Designing a nanobody against ribosomal protein L13

The target is 50S ribosomal protein L13 from the Patescibacteria group.

Target sequence: MPITPHKIDAKGKSLGRVATEAASVLMGKTSPAFQKHVVADVQVIIENASKIALTPNKLKEVHVKLFSGYPGGLKERTLAQTIEKRGYGEMFMRTVGRMIPRNRLHKERMKRLVITD

Starting nanobody: QVQLQESGGGLVQPGSSLRLSCAASGFGFKYFNMAWVRQAPGKGPEWVSSIQAYNDVTWYATSVKGRFSISRDNPSKTLYLQMNSLRPEDSAVYYCARTRNPFSMSGIDYRGQGTQVTVSS

Predicted structure:
């Protein structure tokens, strides 16, 4: 079955705006052929992921906390540290994933999301 | 620091199978898209297959679809390429690569030294 690509240029855009568009397309809400029990025939490709609009304060925000198991051992990881260690993909996958209903279609819809740079 | 080391190449007859492996180190393997690229003598490099991080999505060049299978094992930081029904035109040096764009050569930021695959009668 052909999958129609939908490209979203992240350059200069906010993460929330890009993720909202991606989530909407992945759910098929922009198509009259929408069927709630069927994953839409679409692939979303986010381009220029590294050029997303991020302020210095946003980069320093804590996004991941790590618990080491020792007293006082909670560790925190900024967005900047996460990008350096894990690339840009995780922040897009997490943000889009939060916007798609956690139902039986969620995993398959997320498979239609591709992050490129 | 980023290191990719391919193995499993060799000389085989047409119709044979080979399994290539790539040991990765120096980066968070499970967070990155990975690919196989090949280059035959006198030709430009050719993208073969990619596998996306975070999910099990795979892609293949038309010339290998149905015959090759890419996979990864994140705990062991190992990328694989199962090559079945090998043909003489599959002869090339095969490179393991980390990529920012799973659809093309343009996204590759690291690759290994390569492993030779030769398919000859």
């Amino acid at each position: 079955m052909p999958i129609t690509p939908h490209k979203i240029d992240a350059k200069g855009k906010s993460l929330g705006r890009v993720a909202t568009e991606a989530a909407s397309v992945l759910m098929g809400k922009t198509s009259p052929a929408f069927q709630k029990h069927v994953v839409a025939d679409v692939q979303v490709i986010i381009e220029n992921a590294s050029k997303i609009a991020l302020t210095p304060n946003k980069l320093k925000e804590v996004h991941v906390k790590l618990f080491s198991g020792y007293p006082g051992g909670l560790k925190e990881r900024t967005l900047a540290q996460t990008i350096e260690k894990r690339g840009y993909g995780e922040m897009f996958m997490r943000t889009v994933g939060r916007m798609i209903p956690r139902n039986r279609l969620h995993k398959e819809r997320m498979k239609r999301l591709v992050i490129t740079d | 620091q980023v290191q990719l080391q391919e193995s499993g190449g060799g000389l085989v007859q047409p119709g044979s199978s080979l399994r290539l492996s790539c040991a990765a180190s120096g980066f968070g393997f499970k967070y990155f898209n990975m690919a196989w690229v090949r280059q035959a003598p006198g030709k430009g490099p050719e993208w073969v297959s990619s596998i996306q991080a975070y999910n099990d999505v795979t892609w293949y060049a038309t010339s290998v679809k149905g015959r090759f299978s890419i996979s990864r094992d994140n705990p062991s930081k190992t990328l694989y390429l199962q090559m079945n029904s090998l043909r003489p035109e599959d002869s090339a040096v095969y490179y393991c690569a980390r990529t920012r764009n799973p659809f093309s050569m343009s996204g590759i930021d690291y690759r290994g030294q390569g492993t030779q695959v030769t398919v000859s009668s």

All structures and outcomes here are computed predictions, untested by experiment.

The first step, V57→A in the nanobody's CDR2 loop, is predicted to leave binding about the same. Valine rests against the target's K111, which the shorter alanine hardly reaches, and the binder's F32 loses contact with target G87. Neither contact seems essential. The starting design remains the running best.

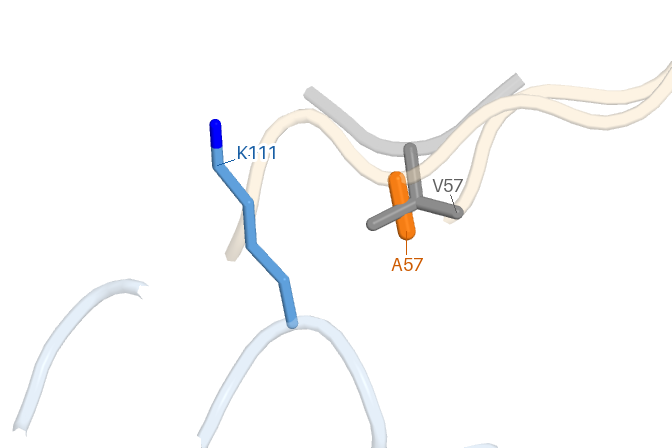
V57→A near target K111, with the old side chain in gray, the new one in orange and target residues in blue. These views use one predicted model apiece and draw its polar contacts as dashes; some don't hold up in repeat predictions, and the text doesn't count them.

In CDR3, N101→L is predicted to diminish binding sharply. Asparagine only grazes the target's T116, yet with leucine the nanobody has no reliable placement. So faint a contact does not explain the loss.

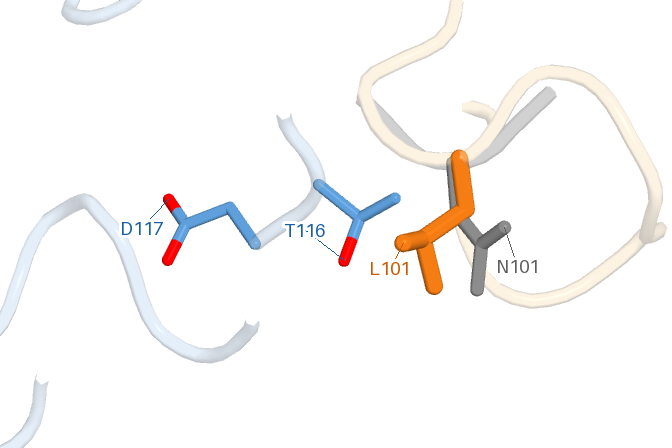
N101→L laid onto the earlier design's pose, near target T116 and D117.

The CDR2 substitution Q52→M is predicted to be harmful. Glutamine hydrogen-bonds to the target's backbone at L113 and touches V114, while the methionine variant's position is uncertain. Methionine has similar reach but no amide, which suggests that the polar tip matters.

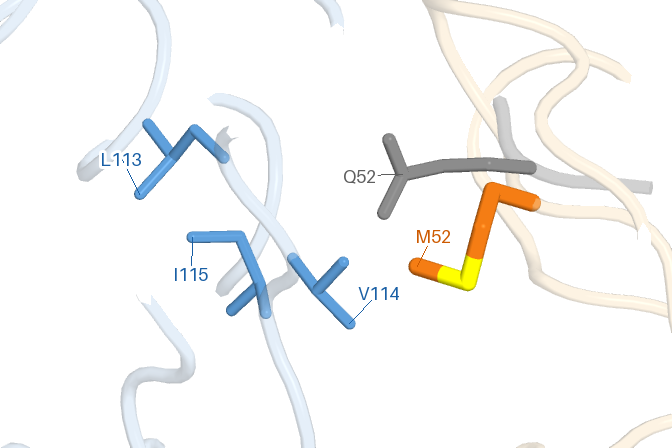
Q52→M beside target L113, V114 and I115.

Next comes Y31→L in CDR1, predicted to destabilize the complex greatly. Tyrosine both lies against the target's R86 and hydrogen-bonds to it. Leucine has neither ring nor hydroxyl, which may be why no convincing bound arrangement emerges.

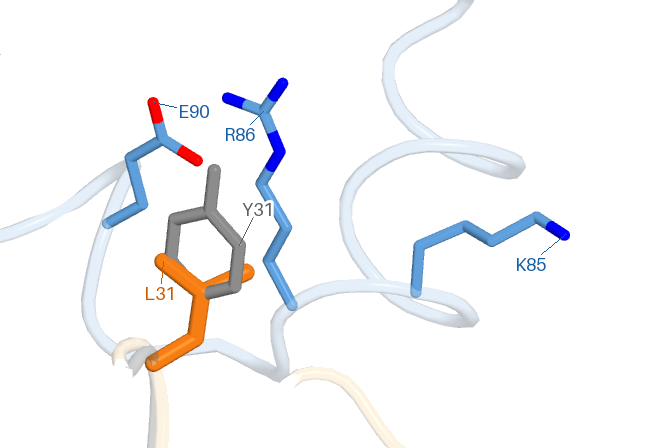
Y31→L laid onto the earlier design's pose, near target K85, R86 and E90.

Y54→W in CDR2 is predicted to be harmless, but brings no gain and is not kept. Tyrosine touches the target's G89, E90 and M93 and hydrogen-bonds to the E90 backbone. Tryptophan retains only the G89 and M93 contacts, so that bond appears dispensable.

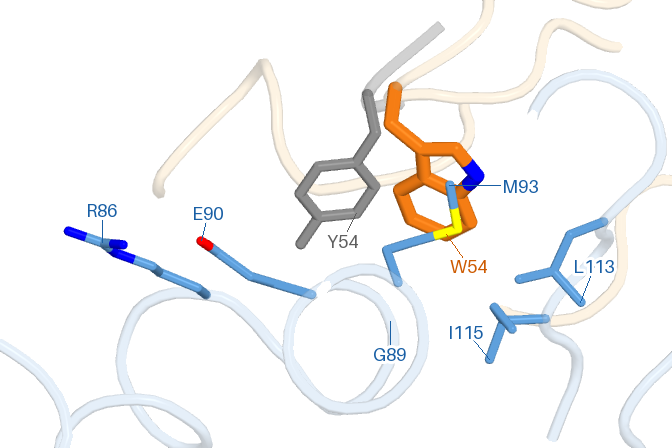
Y54→W with target residues including G89, E90 and M93.

Next door, A53→G is predicted to boost binding. Neither residue makes lasting contact with the target, but the binder's Y31 now reaches target E90. Glycine permits backbone angles that alanine disfavors, perhaps letting the loops settle more comfortably. This variant becomes the running best.

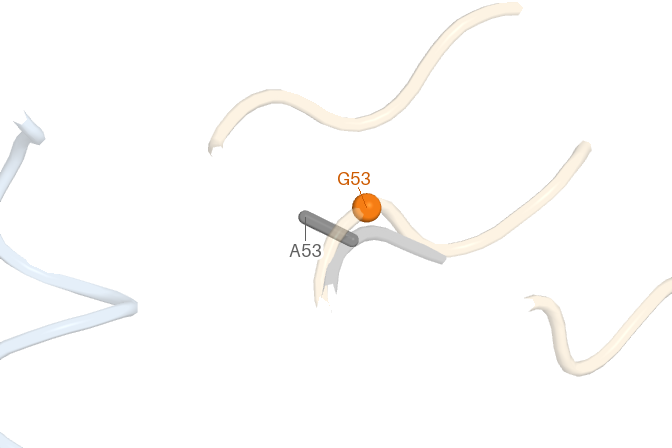
A53→G, with no target residue close enough to be drawn.

On that background, F32→Q in CDR1 is predicted to be very harmful. The phenylalanine ring covers the target's R86 and G87, whereas the glutamine variant cannot be placed with confidence. A flexible amide may be a poor replacement for that broad surface.

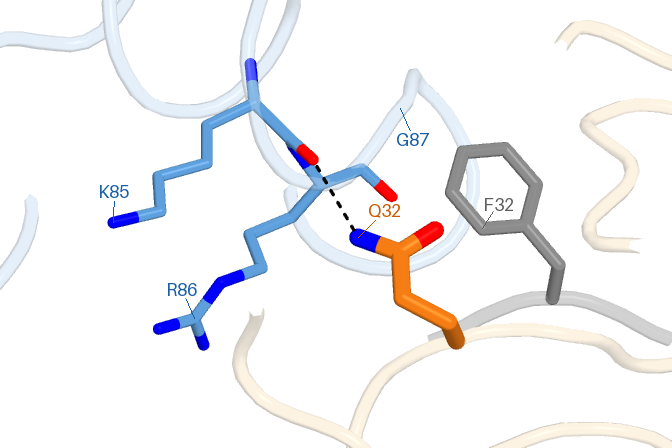
F32→Q beside target K85, R86 and G87.

With R100→K in CDR3, the nanobody is predicted to bind about equally well. Both residues lean against the target's D117 and form a backbone-to-backbone hydrogen bond with it. Only arginine adds a salt bridge, which apparently contributes little. Arginine stays.

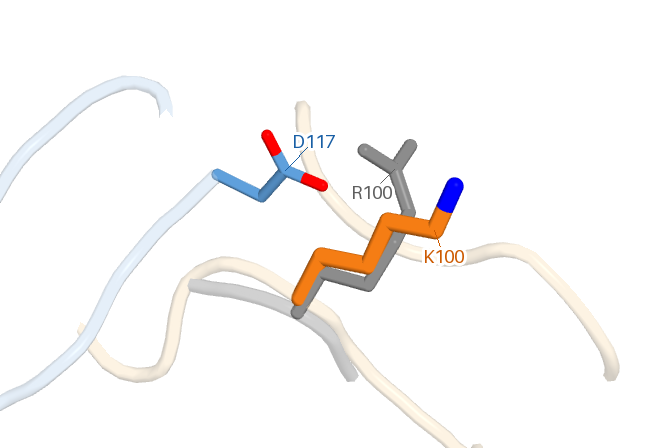
R100→K beside target D117.

Back in CDR1, F32→R is predicted to make little difference to binding. Arginine keeps the ring's contact with target R86, gives up G87 and gains a hydrogen bond to the target's backbone at E84. Its flat tip and new bond may compensate where glutamine could not. The running best keeps phenylalanine.

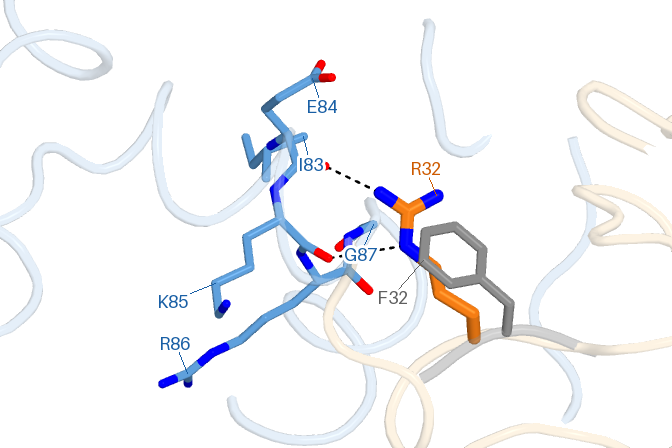
F32→R with target residues including E84, R86 and G87.

The neighboring substitution N33→V is predicted to diminish binding greatly. Asparagine just brushes the target's I115, and valine makes no steady contact. Elsewhere, binder Q52 loses its bond to target L113, and binder N101 loses its contact with target T116. Valine branches close to the backbone and might disturb the surrounding loops.

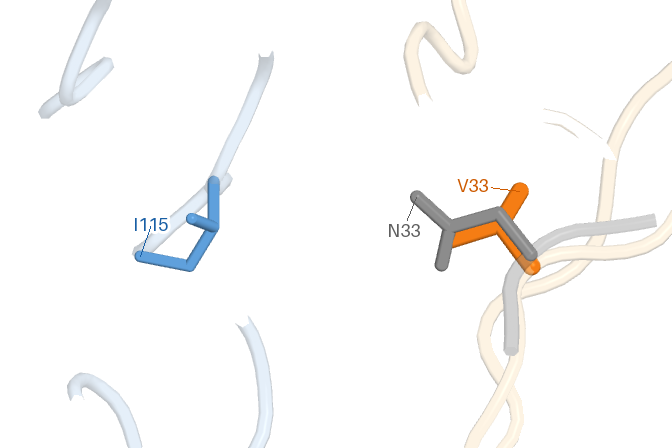
N33→V near target I115.

F103→W in CDR3 is predicted to destabilize the complex. Phenylalanine sits on the target's I45, V114 and T116, while tryptophan trades T116 for Q43. Binder N101 gains a hydrogen bond to the backbone of target D117 but leaves T116, and binder R100 loses its own backbone bond to D117. The larger ring seems to shift the loop.

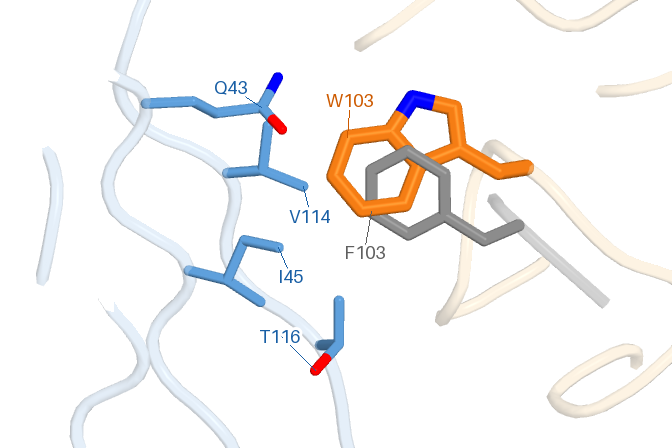
F103→W beside target Q43, I45, V114 and T116.

A variant carrying Q52→H in CDR2 is predicted to bind far worse. Glutamine's hydrogen bond to the target's L113 backbone gives way to an ill-defined complex. Histidine can form such bonds, but its rigid ring probably lacks the geometry. Together with methionine's result, this suggests that both shape and polarity count.

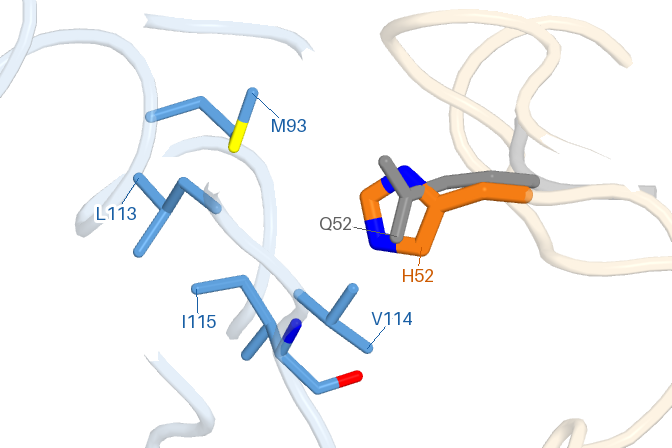
Q52→H beside target M93, L113, V114 and I115.

In CDR3, F103→S is predicted to be strongly harmful. Serine is probably too small and polar to cover the target's I45, V114 and T116 as the ring does, and no dependable binding mode appears. Phenylalanine thus outperforms both a larger and a smaller replacement.

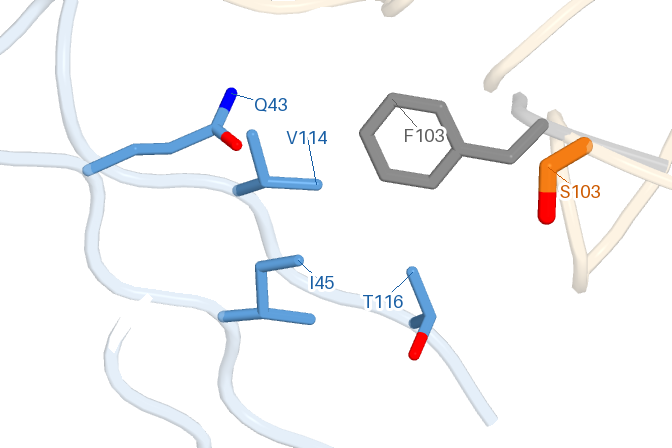
F103→S beside target Q43, I45, V114 and T116.

The next step, Y54→M in CDR2, is predicted to stabilize the complex. Methionine keeps contact with the target's E90 and M93 but lets go of G89. The binder's Q52 and N55 gain hydrogen bonds to the target backbone at I115 and L113, respectively. Meanwhile, binder Y31 loses its hydrogen bond to target R86, and binder N101 parts from target T116. A slim, flexible side chain may let CDR2 fit more closely than either aromatic ring does. M54 joins G53 in the running best.

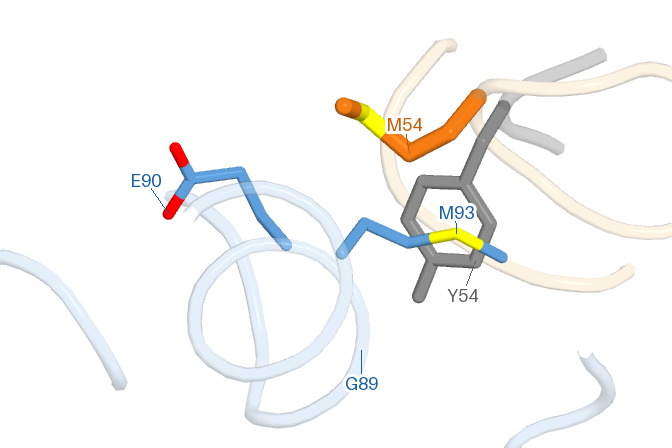
Y54→M beside target G89, E90 and M93.

Y31→E in CDR1 is predicted to diminish binding severely. Tyrosine now lies against the target's R86 and E90, while glutamate leaves the nanobody's placement unresolved. An acid could pair with R86, but losing the ring and approaching the negative E90 may outweigh that.

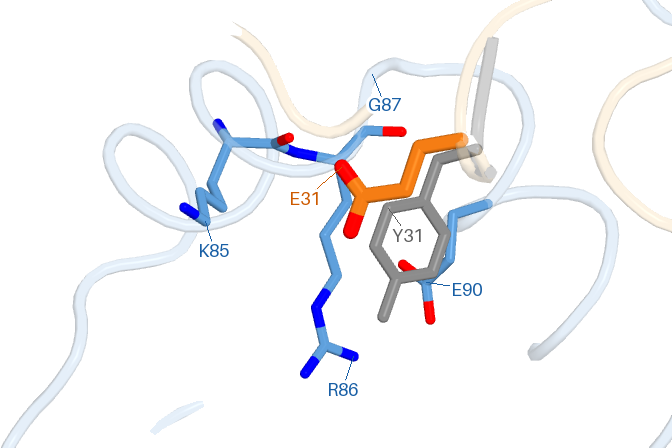
Y31→E laid onto the earlier design's pose, near target K85, R86, G87 and E90.

Also in CDR1, N33→S is predicted to be helpful. Asparagine's glancing touch on target I115 gives way to no steady contact, but binder N101 regains target T116. Since valine also lacked contact and fared badly, the benefit is probably indirect, with a small polar residue leaving room for neighboring loops. The running best takes on S33.

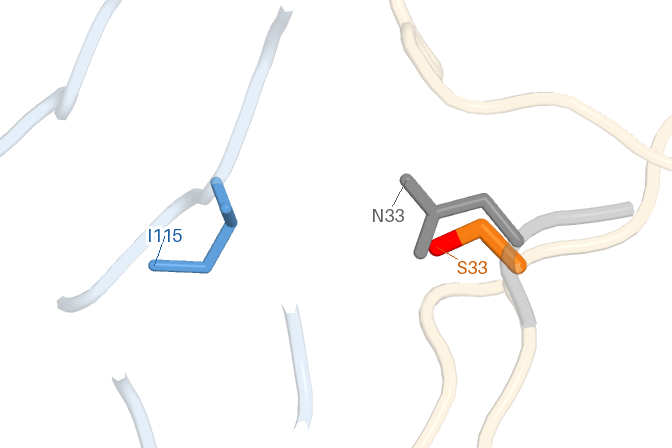
N33→S near target I115.

Tried on this updated design, R100→K in CDR3 is again predicted to be neutral. The salt bridge to the target's D117 disappears, while the backbone bond and close contact persist and seem sufficient. Arginine is retained.

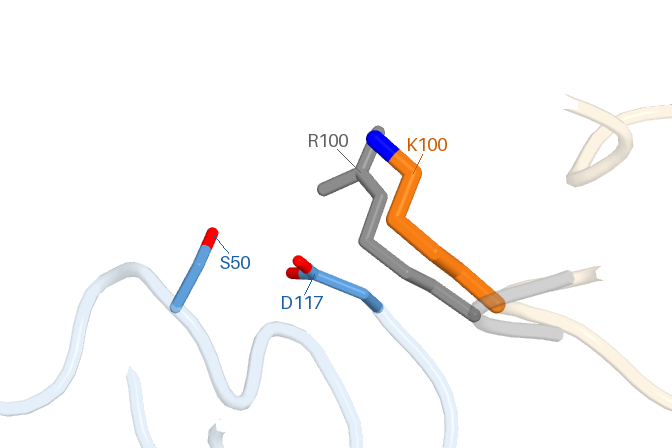
R100→K near target S50 and D117.

Y31→L in CDR1 is also repeated on this design, and is predicted to destabilize the complex greatly. Tyrosine rests on the target's R86 and E90, whereas leucine yields no trustworthy arrangement. Tyrosine's hydrogen bond to R86 is already gone, so the ring itself is probably what matters.

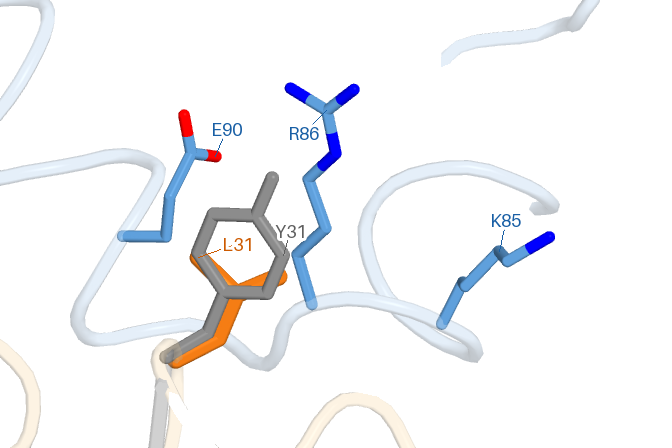
Y31→L laid onto the earlier design's pose, beside target K85, R86 and E90.

The overall best design carries A53→G, Y54→M and N33→S. It is predicted to bind far better than the starting nanobody, with moderate confidence in the modelled interface.

Final nanobody: QVQLQESGGGLVQPGSSLRLSCAASGFGFKYFSMAWVRQAPGKGPEWVSSIQGMNDVTWYATSVKGRFSISRDNPSKTLYLQMNSLRPEDSAVYYCARTRNPFSMSGIDYRGQGTQVTVSS

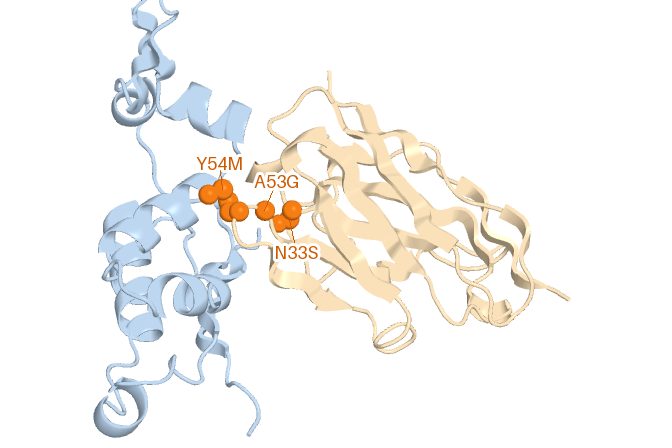
The final complex, with the target in pale blue, the binder in pale orange and the side chains changed from the start as orange spheres.

For this target, the predictions favor two aromatic anchors on the binder: Y31 against the target's helical residues R86 and E90, and F103 on the largely nonpolar patch of I45, V114 and T116. Binder position 32 accepts phenylalanine or arginine against target R86. Hydrogen bonds to the target's backbone also feature, from the binder's Q52 to L113 and I115, N55 to M110 and L113, and R100 to D117. Glutamine is preferred at 52, while position 100 bonds through its own backbone and tolerates lysine. Binder N55 is never varied, nor is W59, which touches target V114.

Around these contacts, the predictions favor small or flexible binder residues: serine at 33, glycine at 53 and methionine at 54, against target E90 and M93. They disfavor leucine or glutamate at 31, glutamine at 32, valine at 33, methionine or histidine at 52, leucine at 101, and serine or tryptophan at 103.